User: The target is a predicted nucleic-acid-binding protein with a PIN domain, from Moraxella.

Target sequence: MTDIYIIDTNVLMRYLLKDDDEQFLIAKSYLTSPSIQLYLPIQAICEMVWIMKKKLKFPSSYIVQILEGILSQPNIDFDKEIIDFAMPFLKQNGDFADGVIAYCTSQIHQSTLLTFDKKLHKICQKFNVLHIPLKSK

Starting minibinder: MSKEEIKEILKEAREIAQSPNPSENIDKYMEENKEEVESAGGIDFSKLGKVAEAMLEVMQELGYQPLFNFDVLPFLFFLLRKLAQ

Computed backbone of the complex, before any changes:
Amino acid sequence: MTDIYIIDTNVLMRYLLKDDDEQFLIAKSYLTSPSIQLYLPIQAICEMVWIMKKKLKFPSSYIVQILEGILSQPNIDFDKEIIDFAMPFLKQNGDFADGVIAYCTSQIHQSTLLTFDKKLHKICQKFNVLHIPLKSK
Amino acid sequence: MSKEEIKEILKEAREIAQSPNPSENIDKYMEENKEEVESAGGIDFSKLGKVAEAMLEVMQELGYQPLFNFDVLPFLFFLLRKLAQ
């Protein structure tokens, strides 16, 4: 049985940013070895997208390209069903993590998403996601 | 920073990435330019995002996408920081 290593956001960012040479080499040795099996949890993906969007100020189209590059690595596994659902939200310049939350409506019978967020409301309308747009008055 | 500067760096990056020993030549490039990028101090994040947007536009014009391959992504981020100075 082959061990699977769970990778967090910081391991990925050390590799991408190369801001510490020693930690870069360590991260690279795990991330790019074809004999090592890795799993990238959806929580780490959400955090990475948030960092790129909010801290690095990358446009959503750029983040999509980077994420597709990461997820194309053969030794990195992830929940493809969630990614396929949430990626369109990011492509619409929406919040990727909101797309991950909205995914629950496809998995939980008779469920409806509640949101105060006007942008999420519009994206849910576009993708026919069952939701109730909440308004404060 | 101009669109011409981005084109020149991307053409150079393409030659490096398509060389017979791309990993080795990428590492050499980053080491040779390391002090320039590190000496920039604090990163202006608004400038970084604008550079990323402009770089994507030029990549589409040149038909060049290999910098998004996982093994090359550190090179992509290095080039962004170099351009954002």
């Amino acid at each position: 049985m082959t061990d699977i290593y769970i990778i967090d956001t910081n391991v990925l960012m050390r590799y991408l940013l190369k801001d510490d040479d020693e930690q870069f080499l360590i991260a690279k040795s795990y991330l790019t070895s074809p004999s090592i099996q890795l799993y990238l949890p959806i929580q780490a993906i959400c955090e990475m997208v948030w960092i790129m969007k909010k801290k690095l100020k990358f446009p959503s189209s750029y983040i999509v390209q980077i994420l597709e590059g990461i997820l194309s690595q053969p030794n990195i596994d992830f929940d493809k069903e969630i990614i396929d659902f949430a990626m369109p939200f990011l492509k619409q310049n929406g919040d990727f993590a909101d797309g991950v939350i909205a995914y629950c409506t496809s998995q939980i019978h008779q469920s409806t998403l509640l949101t105060f967020d006007k942008k999420l409301h519009k994206i849910c309308q576009k993708f026919n996601v069952l939701h109730i747009p909440l308004k404060s008055k | 920073m101009s669109k011409e500067e981005i084109k020149e760096i991307l053409k150079e990056a393409r030659e490096i990435a398509q060389s017979p020993n791309p990993s080795e030549n990428i590492d050499k490039y980053m080491e040779e330019n390391k002090e320039e990028v590190e000496s920039a101090g604090g990163i202006d994040f608004s400038k970084l995002g604008k550079v990323a947007e402009a770089m994507l536009e030029v990549m589409q014009e040149l038909g060049y996408q290999p910098l998004f391959n996982f093994d090359v992504l550190p090179f992509l981020f290095f080039l962004l920081r170099k351009l954002a100075q």

Model: All structures and binding outcomes here are computed predictions, not laboratory measurements.

User: The first round is S23Q, in the binder's second helix, where Ser23 grazes the target's Lys28. What happens?

Model: It ranks about the same, so the starting design stays. Gln23 forms a hydrogen bond with Lys28, but such a bond may add little when water can satisfy both partners.

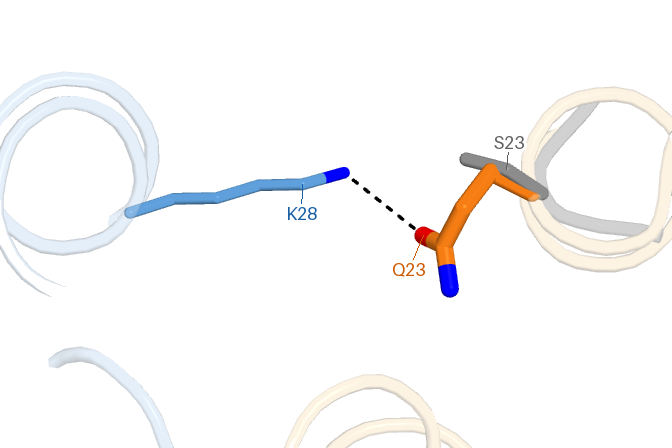
S23Q beside the target's Lys28, with the old side chain gray, the new one orange and target residues blue. These views use one predicted model apiece and draw its polar contacts as dashes; the text goes by what most predictions agree on, which may be fewer bonds.

User: What about L80K? Leu80, in the binder's fourth helix, rests against the target's Phe58 and Tyr62.

Model: The design ranks far worse, and no reliable bound arrangement is predicted. A long, charged side chain is probably hard to accommodate against these aromatic rings.

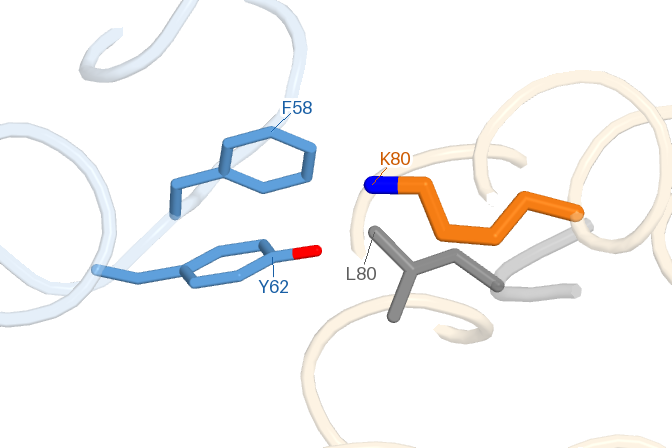
L80K with the target's Phe58 and Tyr62.

User: And L80F, replacing the same leucine?

Model: This also ranks far worse. Phe80 still meets the target's Phe58 and Tyr62, while binder Leu73 gains target Ile70 and binder Glu53 loses target Pro59. The ring may be too bulky, nudging the binder out of place.

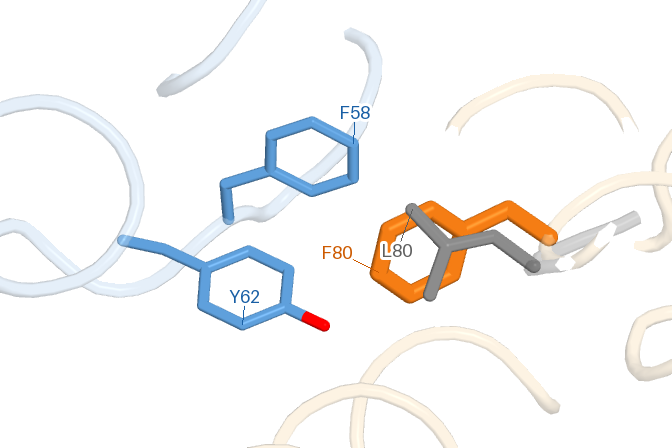
L80F with the target's Phe58 and Tyr62.

User: K47E reverses a charge in the binder's third helix, where Lys47 has no lasting contact with the target. Does it matter?

Model: The ranking is essentially unchanged. Glu47 makes no lasting contact either, which suggests that this charge has little bearing on the interface.

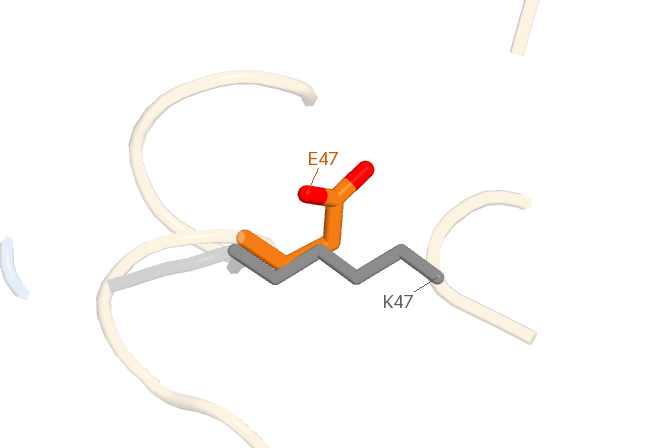
K47E, with no target residue near enough to draw.

User: Next door is S46G. The binder's Ser46 only brushes the target's Lys57.

Model: It comes out about level. Gly46 brushes Lys57 too, so the serine side chain seems to contribute little.

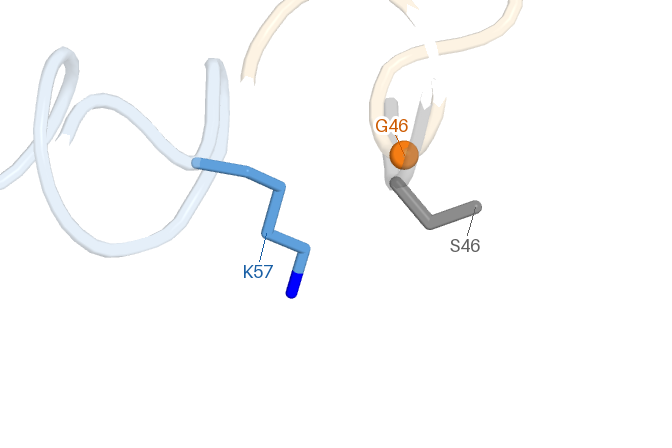
S46G with the target's Lys57.

User: How does M55L fare? Met55, also in the third helix, lightly touches the target's Tyr62.

Model: It ranks worse. Leu55 has the same light touch, so the contacts do not explain the drop. Methionine's flexible, unbranched chain may fit the surroundings more easily.

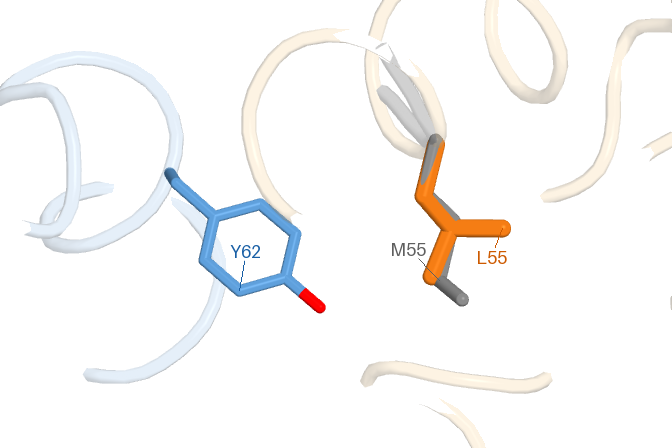
M55L with the target's Tyr62.

User: E53R changes another third-helix residue, Glu53, which lies against the target's Pro59. What follows?

Model: The result ranks worse, although Arg53 still lies against Pro59. One possibility is that a positive charge is less welcome near a target stretch containing Lys55 and Lys57, but no direct repulsion appears.

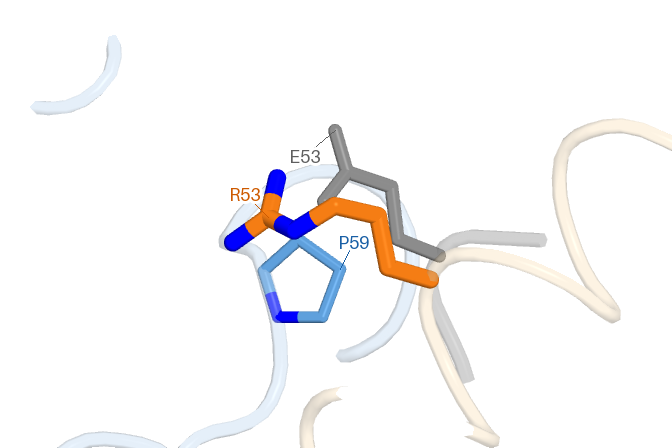
E53R with the target's Pro59.

User: Now A40I, in a binder loop. Ala40 makes no consistent contact with the target.

Model: This ranks better and becomes the best design so far, so subsequent rounds carry Ile40. It reaches the target's Leu17, Asp19 and Leu56. The larger nonpolar side chain probably covers leucine surface that alanine is too short to reach.

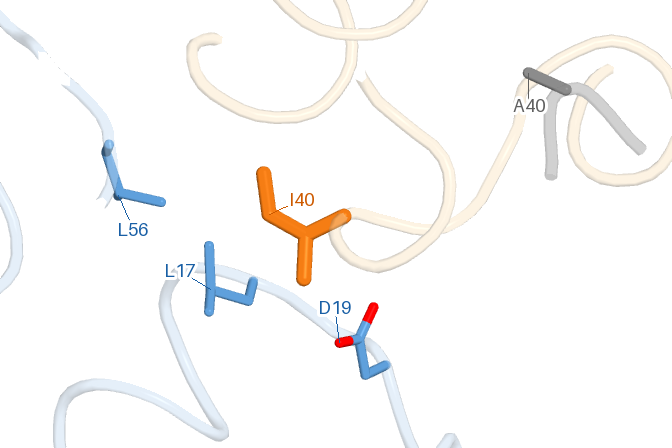
A40I with the target's Leu17, Asp19 and Leu56, the old binder superimposed on the new pose.

User: What does M55Y do, given Met55's slight contact with the target's Tyr62?

Model: Against the best design so far, it ranks worse. Tyr55 packs more fully against Tyr62, but binder Leu73 loses target Ile66. The ring may disturb neighboring packing, and like leucine it lacks methionine's slender shape.

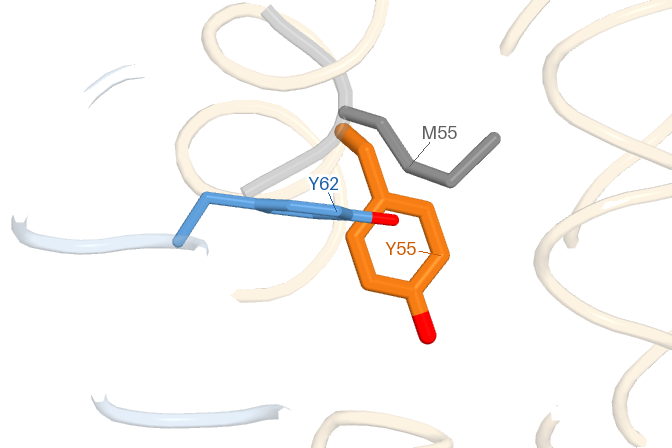
M55Y with the target's Tyr62.

User: Take L48H. Leu48, in the binder's third helix, nestles against the target's Leu56 and Phe58.

Model: There is no appreciable change in rank, and Leu48 stays. His48 only skims Leu56. The binder's Ile40, Ala52 and Leu80 lose the target's Leu56, Phe58 and Tyr62 respectively, while binder Tyr64 gains target Gln65. The contacts leave it unclear why these losses cost so little.

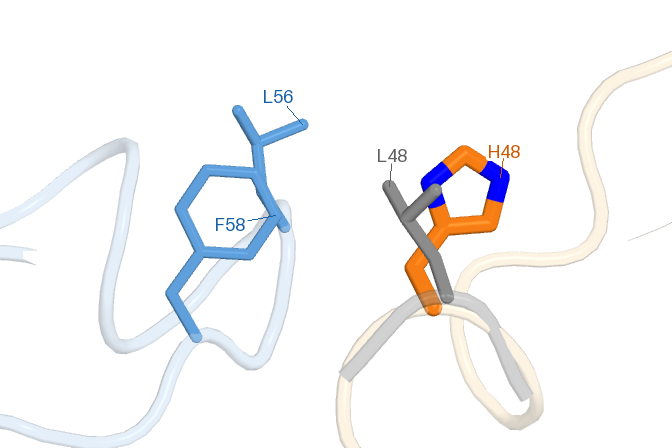
L48H with the target's Leu56 and Phe58.

User: And P74N? Pro74, in the binder's fourth helix, sits against the target's Tyr15 and Phe24.

Model: That ranks far worse. Asn74 keeps both partners and binder Leu73 gains target Ile70, but binder Met30 and Ile40 lose target Lys18 and Leu56. Binder Glu31 is also no longer close to target Asp21. Proline's rigid, nonpolar ring probably suits the aromatic patch and sets the local backbone in a way asparagine cannot.

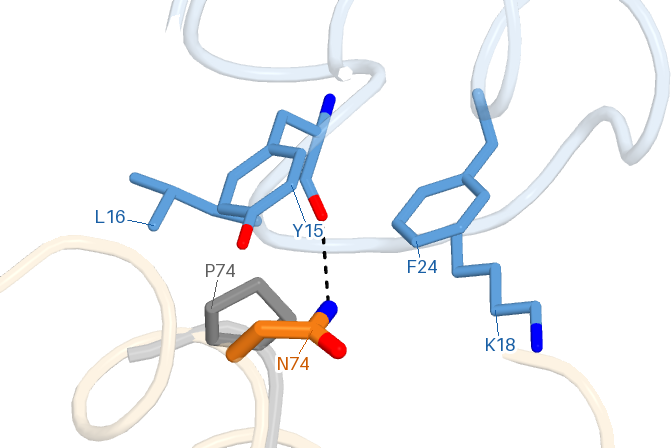
P74N with the target's Tyr15, Leu16, Lys18 and Phe24.

User: A52G removes a methyl group from the binder's third helix, where Ala52 contacts the target's Phe58 and Tyr62. What is the effect?

Model: The design ranks worse. Gly52 retains just a faint contact with Tyr62, though binder Leu73 picks up target Ile70. The methyl likely fills a small space by the rings, and glycine also tends to destabilize helices.

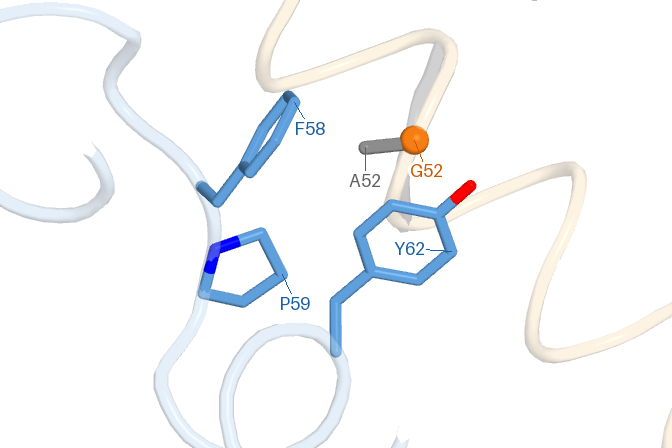
A52G with the target's Phe58, Pro59 and Tyr62.

User: F68Y adds a hydroxyl to Phe68, a binder loop residue lying across the target's Tyr62, Gln65 and Ile66. How does it rank?

Model: Worse. Tyr68 merely grazes the target's Gln65 and Gly69, while binder Pro66 now meets Gln65. The polar hydroxyl may keep the ring from settling against Tyr62 and Ile66.

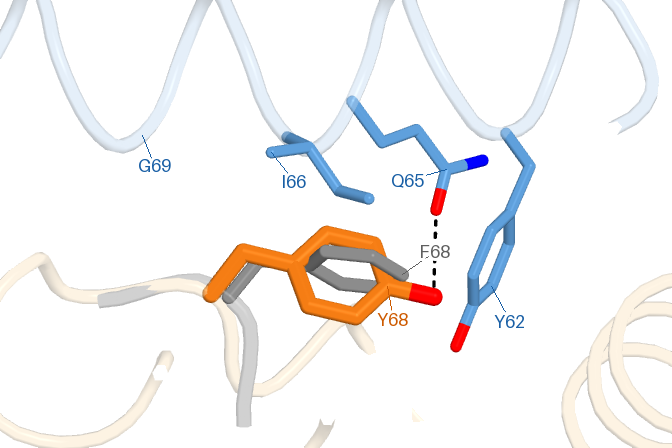
F68Y with the target's Tyr62, Gln65, Ile66 and Gly69.

User: What about E31K? Glu31, in the binder's second helix, is near the target's Asp21, and both are negative.

Model: The two designs rank about equally, so Glu31 stays. The like-charge pairing disappears, but Lys31 finds no stable partner on the target. Water may already screen much of the repulsion.

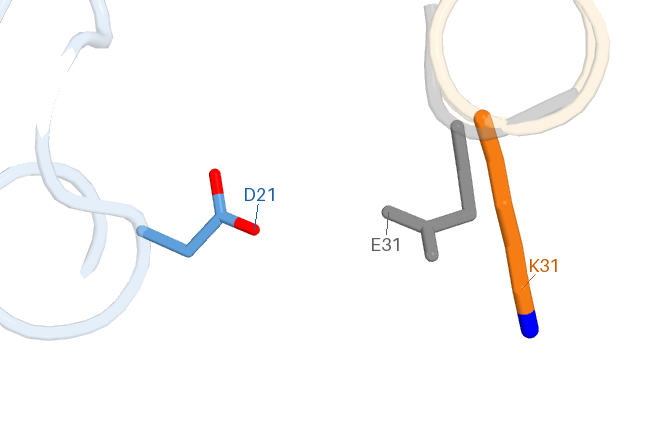
E31K with the target's Asp21.

User: L48Y returns to the binder's Leu48, which contacts the target's Leu56 and Phe58. What happens with tyrosine?

Model: It ranks worse. Tyr48 holds Phe58 but not Leu56, and binder Glu53 and Leu80 lose target Pro59 and Tyr62. Since the smaller histidine is tolerated despite also shedding contacts, tyrosine's size is a plausible cause.

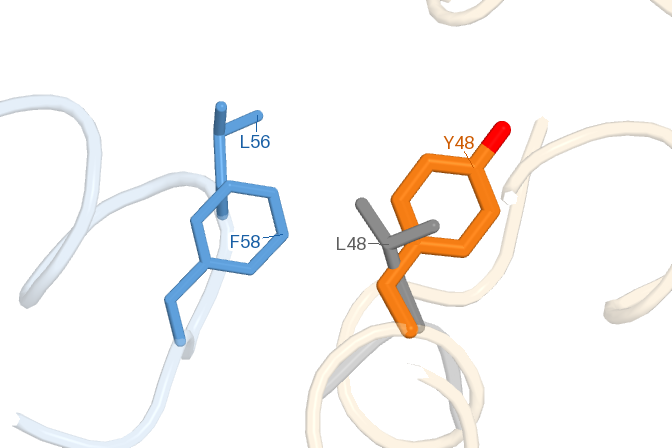
L48Y with the target's Leu56 and Phe58.

User: And F68L, shrinking the binder's ring that covers the target's Tyr62, Gln65 and Ile66?

Model: The substitution ranks worse. Leu68 lies against the target's Gln65 and Gly69, and binder Pro66 gains Gln65, while binder Glu53 and Leu73 lose target Pro59 and Ile66. Both replacements at 68 give up Tyr62 and Ile66, suggesting that the site needs phenylalanine's flat, nonpolar shape.

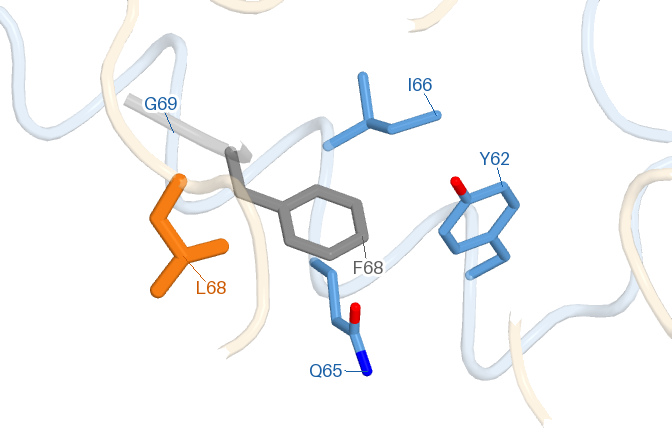
F68L with the target's Tyr62, Gln65, Ile66 and Gly69.

User: Consider G49Y. Gly49, in the binder's third helix, skims the target's Leu56, Lys57, Phe58 and Pro59.

Model: It ranks far worse. Tyr49 presses against Lys57 and Pro59, and binder Leu73 gains target Ile70. Glycine probably lets the helix approach this target loop closely, leaving little room for a ring.

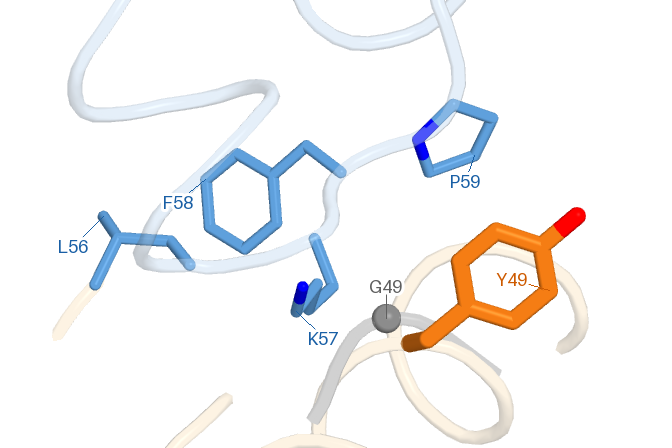
G49Y with the target's Leu56, Lys57, Phe58 and Pro59.

User: How about L80A, shortening the binder's Leu80 where it meets the target's Phe58 and Tyr62?

Model: This ranks better and is now the best design so far, carried forward with Ile40. Ala80 makes only slight contact with Tyr62. Given the results for lysine and phenylalanine, the site seems cramped, and even leucine may hinder the surrounding residues from settling.

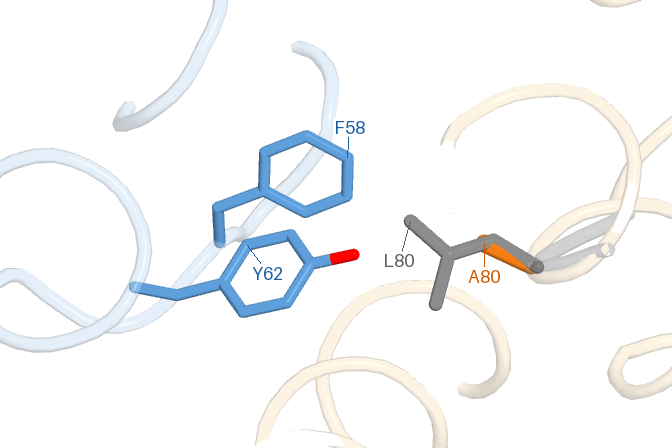
L80A with the target's Phe58 and Tyr62.

User: E38P puts proline in a binder loop, where Glu38 has no persistent target contact. What changes?

Model: The ranking holds about steady, and the substitution is not kept. Pro38 does not engage the target either, and the loop apparently tolerates its rigidity.

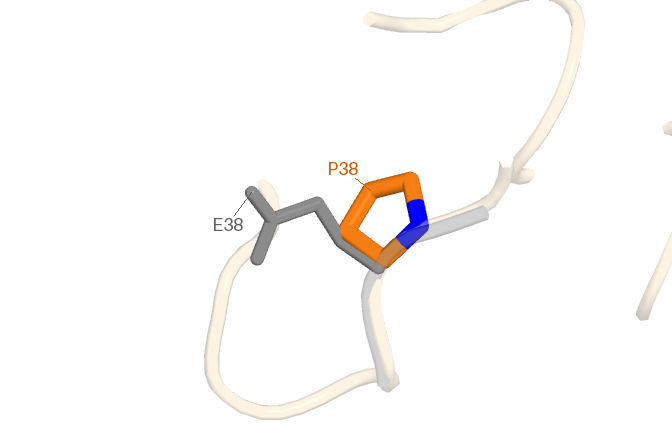
E38P, with no target residue close enough to show.

User: Which design is best overall?

Model: The one carrying A40I/L80A. It ranks far better than the start, and its interface is predicted with confidence.

Final sequence: MSKEEIKEILKEAREIAQSPNPSENIDKYMEENKEEVESIGGIDFSKLGKVAEAMLEVMQELGYQPLFNFDVLPFLFFLARKLAQ

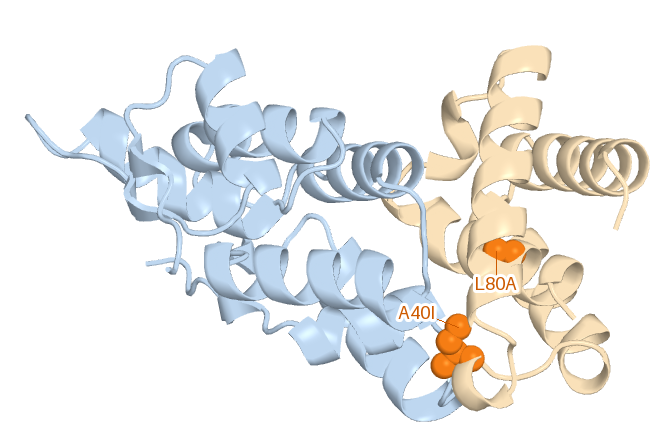
The whole final complex, with the target pale blue, the binder pale orange and side chains differing from the start as orange spheres.

User: What does this target want from a binder?

Model: The predictions favor closely fitted nonpolar side chains. In the binder's fourth helix, Phe70 sits among the target's Leu12, Tyr15, Leu31, Thr32, Ile70, Gln73 and Ile76, with a backbone hydrogen bond to Tyr15. Binder Leu73, Leu76 and Phe77 extend the packing over target Leu16, Leu17, Phe58, Tyr62 and Ile66, and binder Phe45 and Leu56 add more from the third helix. At the edges, binder Asp27 and Lys34 form salt bridges with target Lys28 and Asp21, and binder Arg81 hydrogen-bonds to target Leu17's backbone. None of these binder positions is varied, so their importance is inferred from the structure.

Among the binder positions tested, the predictions favor isoleucine at 40 to reach target Leu17 and Leu56, phenylalanine at 68 against target Tyr62 and Ile66, and proline at 74 against target Tyr15 and Phe24. Around the target's Phe58, small residues do best: glycine at 49 and alanine at 52 and 80. Methionine is preferred at 55 and glutamate at 53, while 48 accepts leucine or histidine.

They disfavor large rings at 48, 49, 55 and 80, positive charges at 53 and 80, asparagine at 74 and glycine at 52. The substitutions tried at 23, 31, 38, 46 and 47 make little difference to predicted binding.